Q: The starting design is a 68-residue minibinder against a phage minor head protein. How does it sit?

Target: MRKKKYRQGSVLSTHQRSKRAETQYRTSLSQVAREIGAIINQRYDGSNDSVLDIQQALADYSELIESWARRVATKFVDTVSQDNARLWQKNSHEMSRELKRLIAQAPVGDVMQSIVHEQIKYIKSLPMDAADRVYDIQNRAIEAVVNGERPEHFTAMITNSGNVTASRAKMIARTELGRATQALTQSRALAIGSTGYIWRTANDGDVRHSHKKLEGQFIDWHNPPTLDGMIGHAGALPNCRCYCEVSFSDS

Starting binder: MWELVDEFYFLLKKIYDSGDSEDAEKNGEELKEVYEKLMKEFEKRKEKGKLNEVEFEQIYYYYHFLFR

In silico complex, binder last:
Amino acid sequence: MRKKKYRQGSVLSTHQRSKRAETQYRTSLSQVAREIGAIINQRYDGSNDSVLDIQQALADYSELIESWARRVATKFVDTVSQDNARLWQKNSHEMSRELKRLIAQAPVGDVMQSIVHEQIKYIKSLPMDAADRVYDIQNRAIEAVVNGERPEHFTAMITNSGNVTASRAKMIARTELGRATQALTQSRALAIGSTGYIWRTANDGDVRHSHKKLEGQFIDWHNPPTLDGMIGHAGALPNCRCYCEVSFSDS
Amino acid sequence: MWELVDEFYFLLKKIYDSGDSEDAEKNGEELKEVYEKLMKEFEKRKEKGKLNEVEFEQIYYYYHFLFR
């Protein structure tokens, strides 16, 4: 029997994320982080001239990887979209066949291309951010020497740039996976007339107090709540086991 | 600025790794304080024509965690 008004949607949309997409993206970003570290450590000798050389080498590297970044970003978004669509089909058994088909065929191409474009920018920004960071920290190291202080703390920060970038790459992969999953889920839901969802908790004793307050409340897709200092939909926030019970009208 | 950026990502990781609801609000308040300081630093850099726009956009997004 088709439900035409305010059907329970899918637990999937913000609750589950593609582990495969995250792992592949993190691996690719880690390769960039290692190369950034190598570029810096091969050239840094404590002088301002070595920092200028590092800046130019990292800028050249950013341009070099543009085609590779496009392939990585495209593969990431394609993997997320495929896994998201598969999970919609698997777990949306309360939807009619017609509605399920419309959601699977929703035109998400513009959202996917927007996400790809942003990922290319992020990937290319990693060497440029490292260059800017090295420059700023070098200024701190020079200030320490001028003030009669030891610069080792700051020069160690510079030579540790590869590790810092790798740590950030892990967070980027996790966060961008959540964002891409949410964007695709929301785009599909909006395409069939959904205005929002009912916030549901995992219904166990380990749900954060702030998240418990939202249980059973309707959330507009355009007005995500603020929780623990961050804004986000159910399942999209860090370590969130909550999920969206998607609502939509039958017109 | 970059020390605050490092702290921002450290706190974000701590929130991702946390399963302890007792710490969740405290970590969120600490992240908010760091974020507000970072936004002030980004404004200073914008006024000097030295804004790192992609880093600003990433931190803004990750703090708000929203596709719009």

A: Binder helix 1 runs from target Arg133 and Asp136 to Met171 and Arg174. Helix 2 reaches target Arg208 and Met230, while helix 3 lies against Lys121, Tyr122 and the stretch from Arg168 to Arg179. None of these binders has been made or tested; structures and outcomes alike are computed.

Q: What does Ala24Val do in the first round?

A: Binder Ala24, in helix 2, rests against target Arg208. Predicted binding is essentially unchanged, so the start remains the parent, the design each mutation builds on. The binder shifts and valine meets target Met230, apparently an even trade.

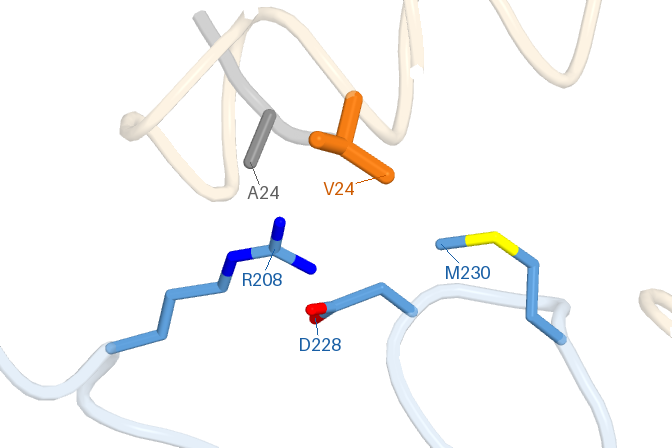
Ala24Val beside target Arg208, Asp228 and Met230, with the old side chain gray, the new one orange and target residues blue. These views use one predicted model apiece and draw its polar contacts as dashes; the text follows the consensus of the predictions, so the two can differ.

Q: And Glu57Lys?

A: Glu57, in binder helix 3, forms a salt bridge with target Lys121. The mutation is predicted to weaken binding and is dropped. No reliable placement emerges, but replacing an attraction with two positive charges is a plausible cause.

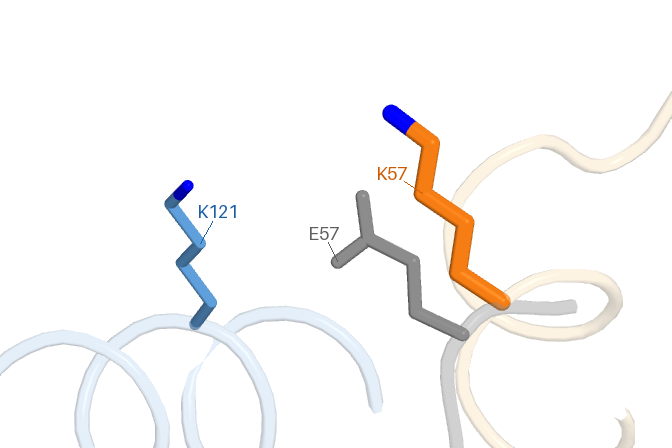
Glu57Lys with target Lys121.

Q: What about Ser21Gln?

A: Ser21, in binder helix 2, touches target Arg208. Glutamine comes out behind in the prediction, so serine stays. The binder moves and glutamine finds no lasting partner; new hydrogen bonds elsewhere seemingly fail to make up for the lost contact.

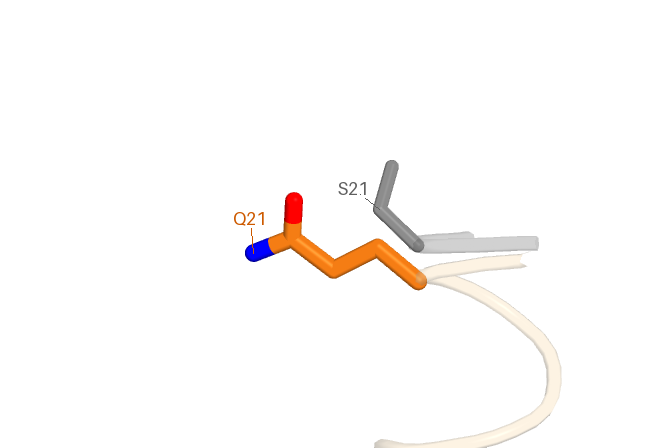
Ser21Gln, with the old binder overlaid on the new pose and no target residue near enough to draw.

Q: How does Ala24Val + Arg68Gln fare?

A: Binder Ala24 contacts target Arg208, while Arg68, at the binder's tail, has no consistent partner. The pair is predicted to strengthen binding and becomes the parent. In a shifted pose, Val24 and binder Ile15 meet target Met230, Gln68 grazes target Ile231, and binder Tyr16 gains a backbone hydrogen bond to target Asn239. Since Ala24Val alone makes little difference, Arg68Gln probably matters, by itself or together with the valine.

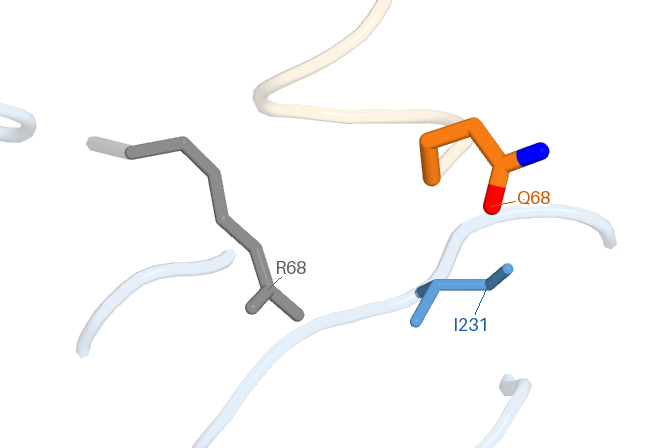
Arg68Gln near target Ile231, with the old binder overlaid on the new pose.

Q: What happens with Leu12Met + Gln68Phe?

A: Leu12, in binder helix 1, lies against target Met171, and Gln68 brushes target Ile231. Predicted binding is reduced, and neither mutation is kept. Met12 reaches target Met171 and Thr175, and Phe68 skims Met230 and Leu237, but binder Tyr62 and Phe65 lose contact with target Ile172 and Gly178, respectively. Those losses may explain the result, though neither mutation can be singled out.

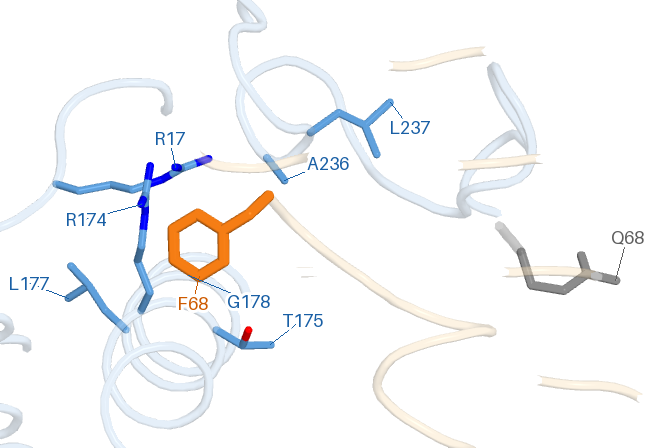
Gln68Phe with target residues including Arg174, Thr175 and Leu237, the old binder overlaid on the new pose.

Q: And Tyr16Ala + Phe65Arg?

A: Tyr16, in binder helix 1, nestles among target Met171, Arg174 and Pro238, with that backbone bond to Asn239. Phe65, in the binder's tail loop, covers target Gly178 and Arg179. The pair is strongly disfavored by the calculation and is discarded. With no dependable pose to inspect, the cause is uncertain: removing two aromatic rings could hurt, as could adding positive charge near target Arg179.

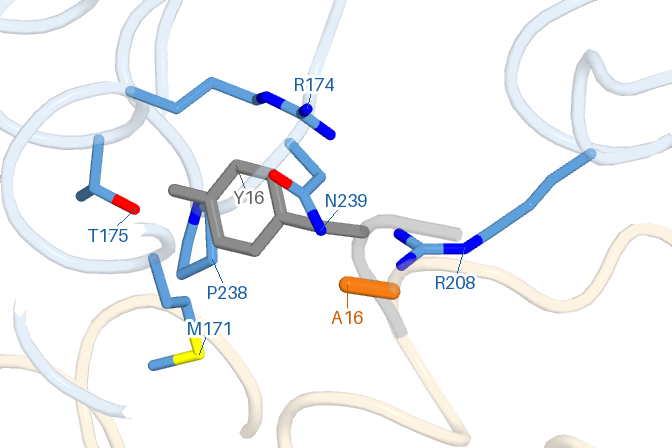
Tyr16Ala with target residues including Met171, Arg174, Pro238 and Asn239.

Q: What does Tyr16Val do on its own?

A: It replaces the same ring between target Met171, Arg174 and Pro238. This variant is far less likely to bind, by the model, so tyrosine stays. Valine only grazes target Arg174 and the binder shifts, costing binder Asp17 its salt bridge to that arginine and Ile15 its contacts with target Met230 and Pro238. A short, branched side chain probably cannot fill the space.

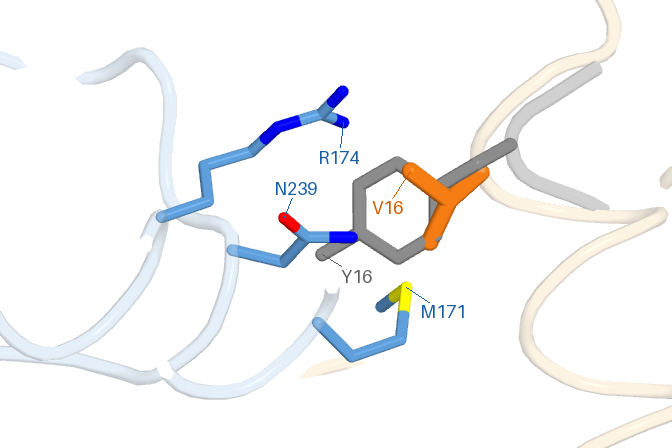
Tyr16Val with target Met171, Arg174 and Asn239, the old binder overlaid on the new pose.

Q: And Tyr16Met?

A: Again the tyrosine's contacts with target Met171, Arg174, Pro238 and Asn239 are involved. Methionine comes out far behind in the prediction and is rejected. It yields no trustworthy pose, but taken with valine, it suggests that hydrophobicity is not enough and the site prefers tyrosine's broad, rigid ring.

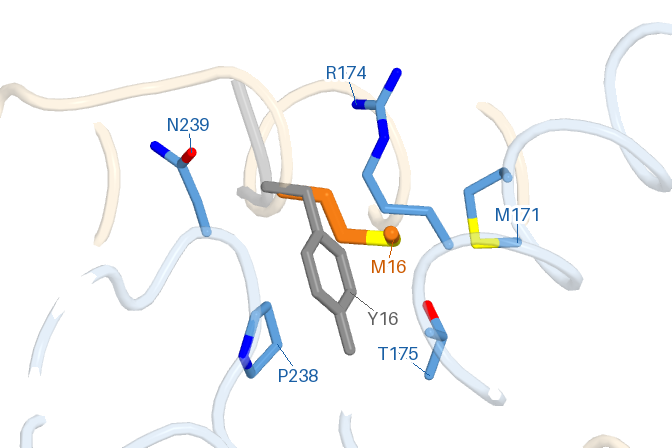
Tyr16Met with target Met171, Arg174, Thr175, Pro238 and Asn239.

Q: What about Glu55Leu?

A: Glu55, in binder helix 3, forms a salt bridge with target Arg168 but also sits near the negatively charged target Asp129. Predicted binding is improved, making this the parent. Leucine touches both only lightly, and binder Asn52 switches its hydrogen bond from target Asp132 to Asp129. Relief from charge repulsion likely outweighs the lost bridge.

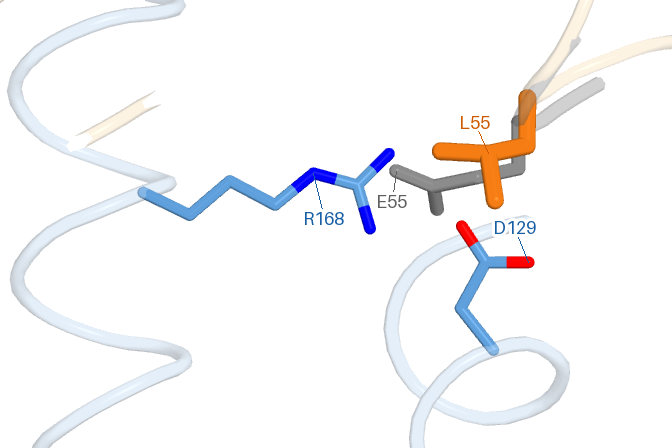
Glu55Leu with target Asp129 and Arg168.

Q: How does the round with Phe65Gly go?

A: Binder Phe65 now rests on target Gly178, Arg179 and Ala236. The variant comes out about level in the prediction, and the parent stands. Glycine makes only glancing contact with target Met230, Leu237 and Pro238, so the ring appears dispensable despite its packing.

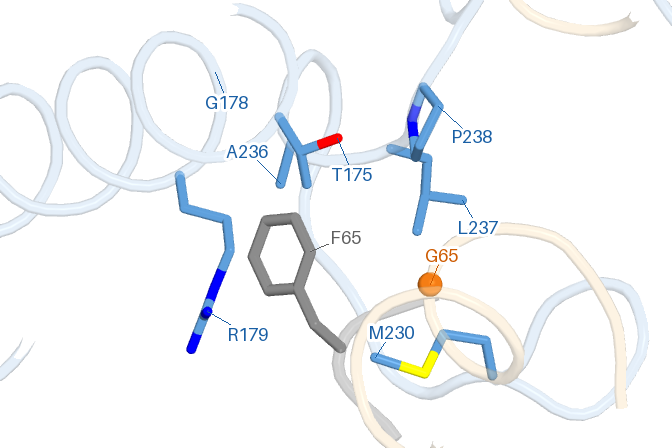
Phe65Gly with target residues including Gly178, Arg179, Met230 and Leu237.

Q: And Asp6Phe + Phe67Leu?

A: Asp6, in binder helix 1, pairs with target Arg133, and Phe67, in the tail, contacts target Gly229 and Met230. The calculation shows no clear preference, so neither is adopted. Phe6 brushes target Val164, Leu67 has no regular partner, and several contacts elsewhere disappear while binder Tyr62 gains target Arg179. The contacts do not explain why this costs so little.

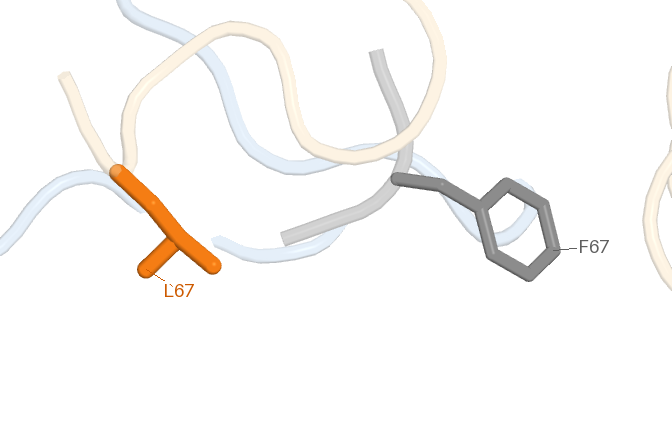
Phe67Leu, with the old binder overlaid on the new pose and no target residue within drawing range.

Q: What does Lys13Val do?

A: Lys13, in binder helix 1, leans on target Met171. Predicted binding stays about the same, and lysine is retained. Valine keeps that contact and adds target Ser167, while binder Asp17 gains a salt bridge to target Lys170. Packing lost at binder Val24 and Phe67 may offset these gains.

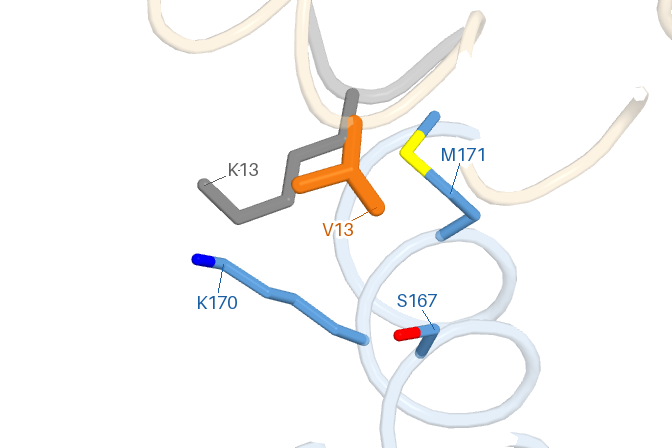
Lys13Val with target Ser167, Lys170 and Met171.

Q: What about Ser21Phe?

A: In this parent, binder Ser21 lightly touches target Arg208, Ser210 and Asp228. Phenylalanine is neither favored nor disfavored by the calculation, and is not carried forward. Its ring settles against target Arg208 and Asp228, perhaps why it is tolerated where glutamine, in an earlier parent, is not.

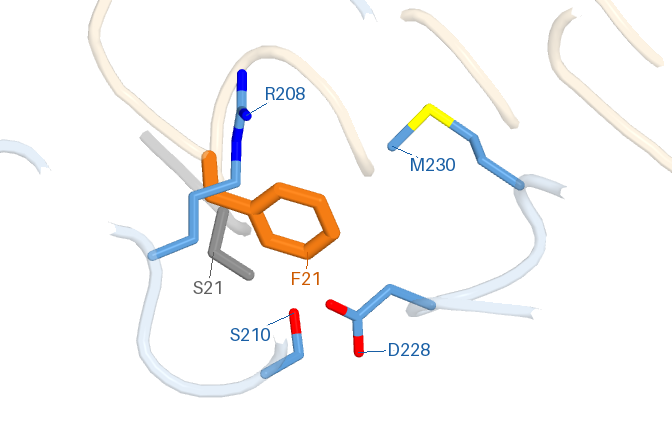
Ser21Phe with target Arg208, Ser210, Asp228 and Met230.

Q: And Tyr61Pro?

A: Tyr61, in binder helix 3, lies along target Arg179 and hydrogen bonds to it. The variant is about as likely to bind, by the model, so the parent holds. The pose shifts and proline meets target Pro238, which binder Ile15 and Tyr16 give up. Proline usually strains a helix, and the contacts leave this tolerance unexplained.

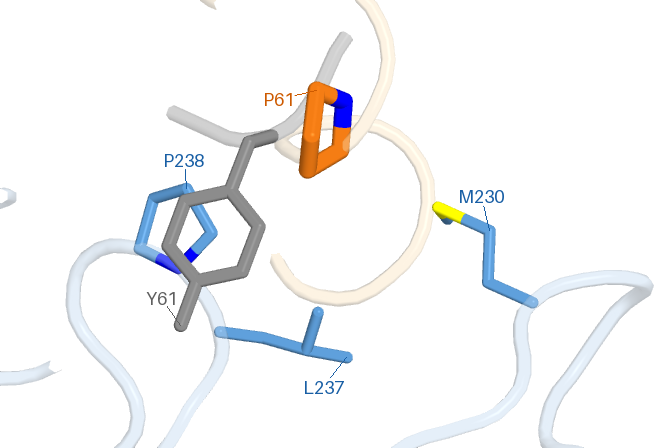
Tyr61Pro with target Met230, Leu237 and Pro238.

Q: What does Tyr61Asn do?

A: It replaces the same tyrosine against target Arg179. Asparagine comes out ahead in the prediction and is kept. It still touches that arginine and now hydrogen bonds to target Glu118 and Tyr122, while binder Tyr62 also reaches Arg179. A compact amide, able to donate and accept hydrogen bonds, probably suits this polar patch.

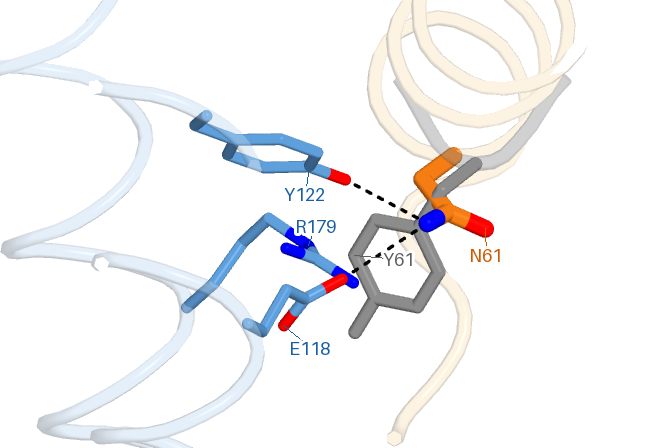
Tyr61Asn with target Glu118, Tyr122 and Arg179.

Q: Which design is best overall?

A: The one carrying Ala24Val + Glu55Leu + Tyr61Asn + Arg68Gln. Its predicted binding is greatly improved over the start, and its interface is modelled with confidence.

Final binder: MWELVDEFYFLLKKIYDSGDSEDVEKNGEELKEVYEKLMKEFEKRKEKGKLNEVLFEQIYNYYHFLFQ

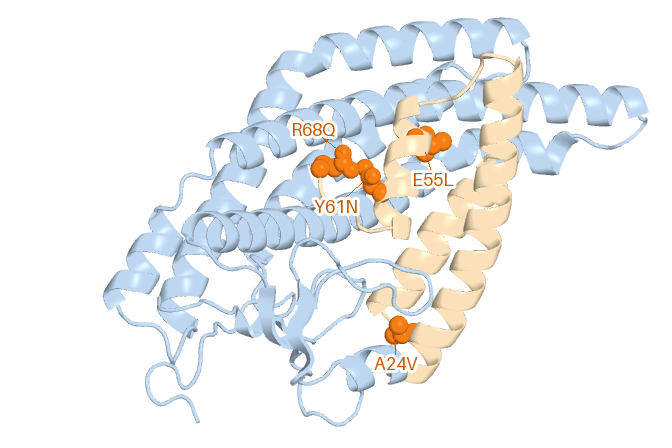
The whole final complex, target pale blue and binder pale orange, with side chains that differ from the start as orange spheres.

Q: What does this target want from a binder?

A: Most clearly, the predictions favor tyrosine at binder position 16, set among target Met171, Arg174 and Pro238. In helix 3 they favor an acid at 57 facing target Lys121, uncharged leucine at 55 near target Asp129, and a small amide at 61 for target Glu118 and Tyr122. They also favor Gln68 combined with Val24. Binder Trp2 and Tyr62 add aromatic packing, and Glu3 and Asp17 pair with target arginines, though no round varies them.

Binder positions 6, 13, 65 and 67 appear more forgiving. The changes to avoid, by the model, are smaller or nonaromatic residues at 16, positive charge at 57, glutamine at 21, and Met12 together with Phe68.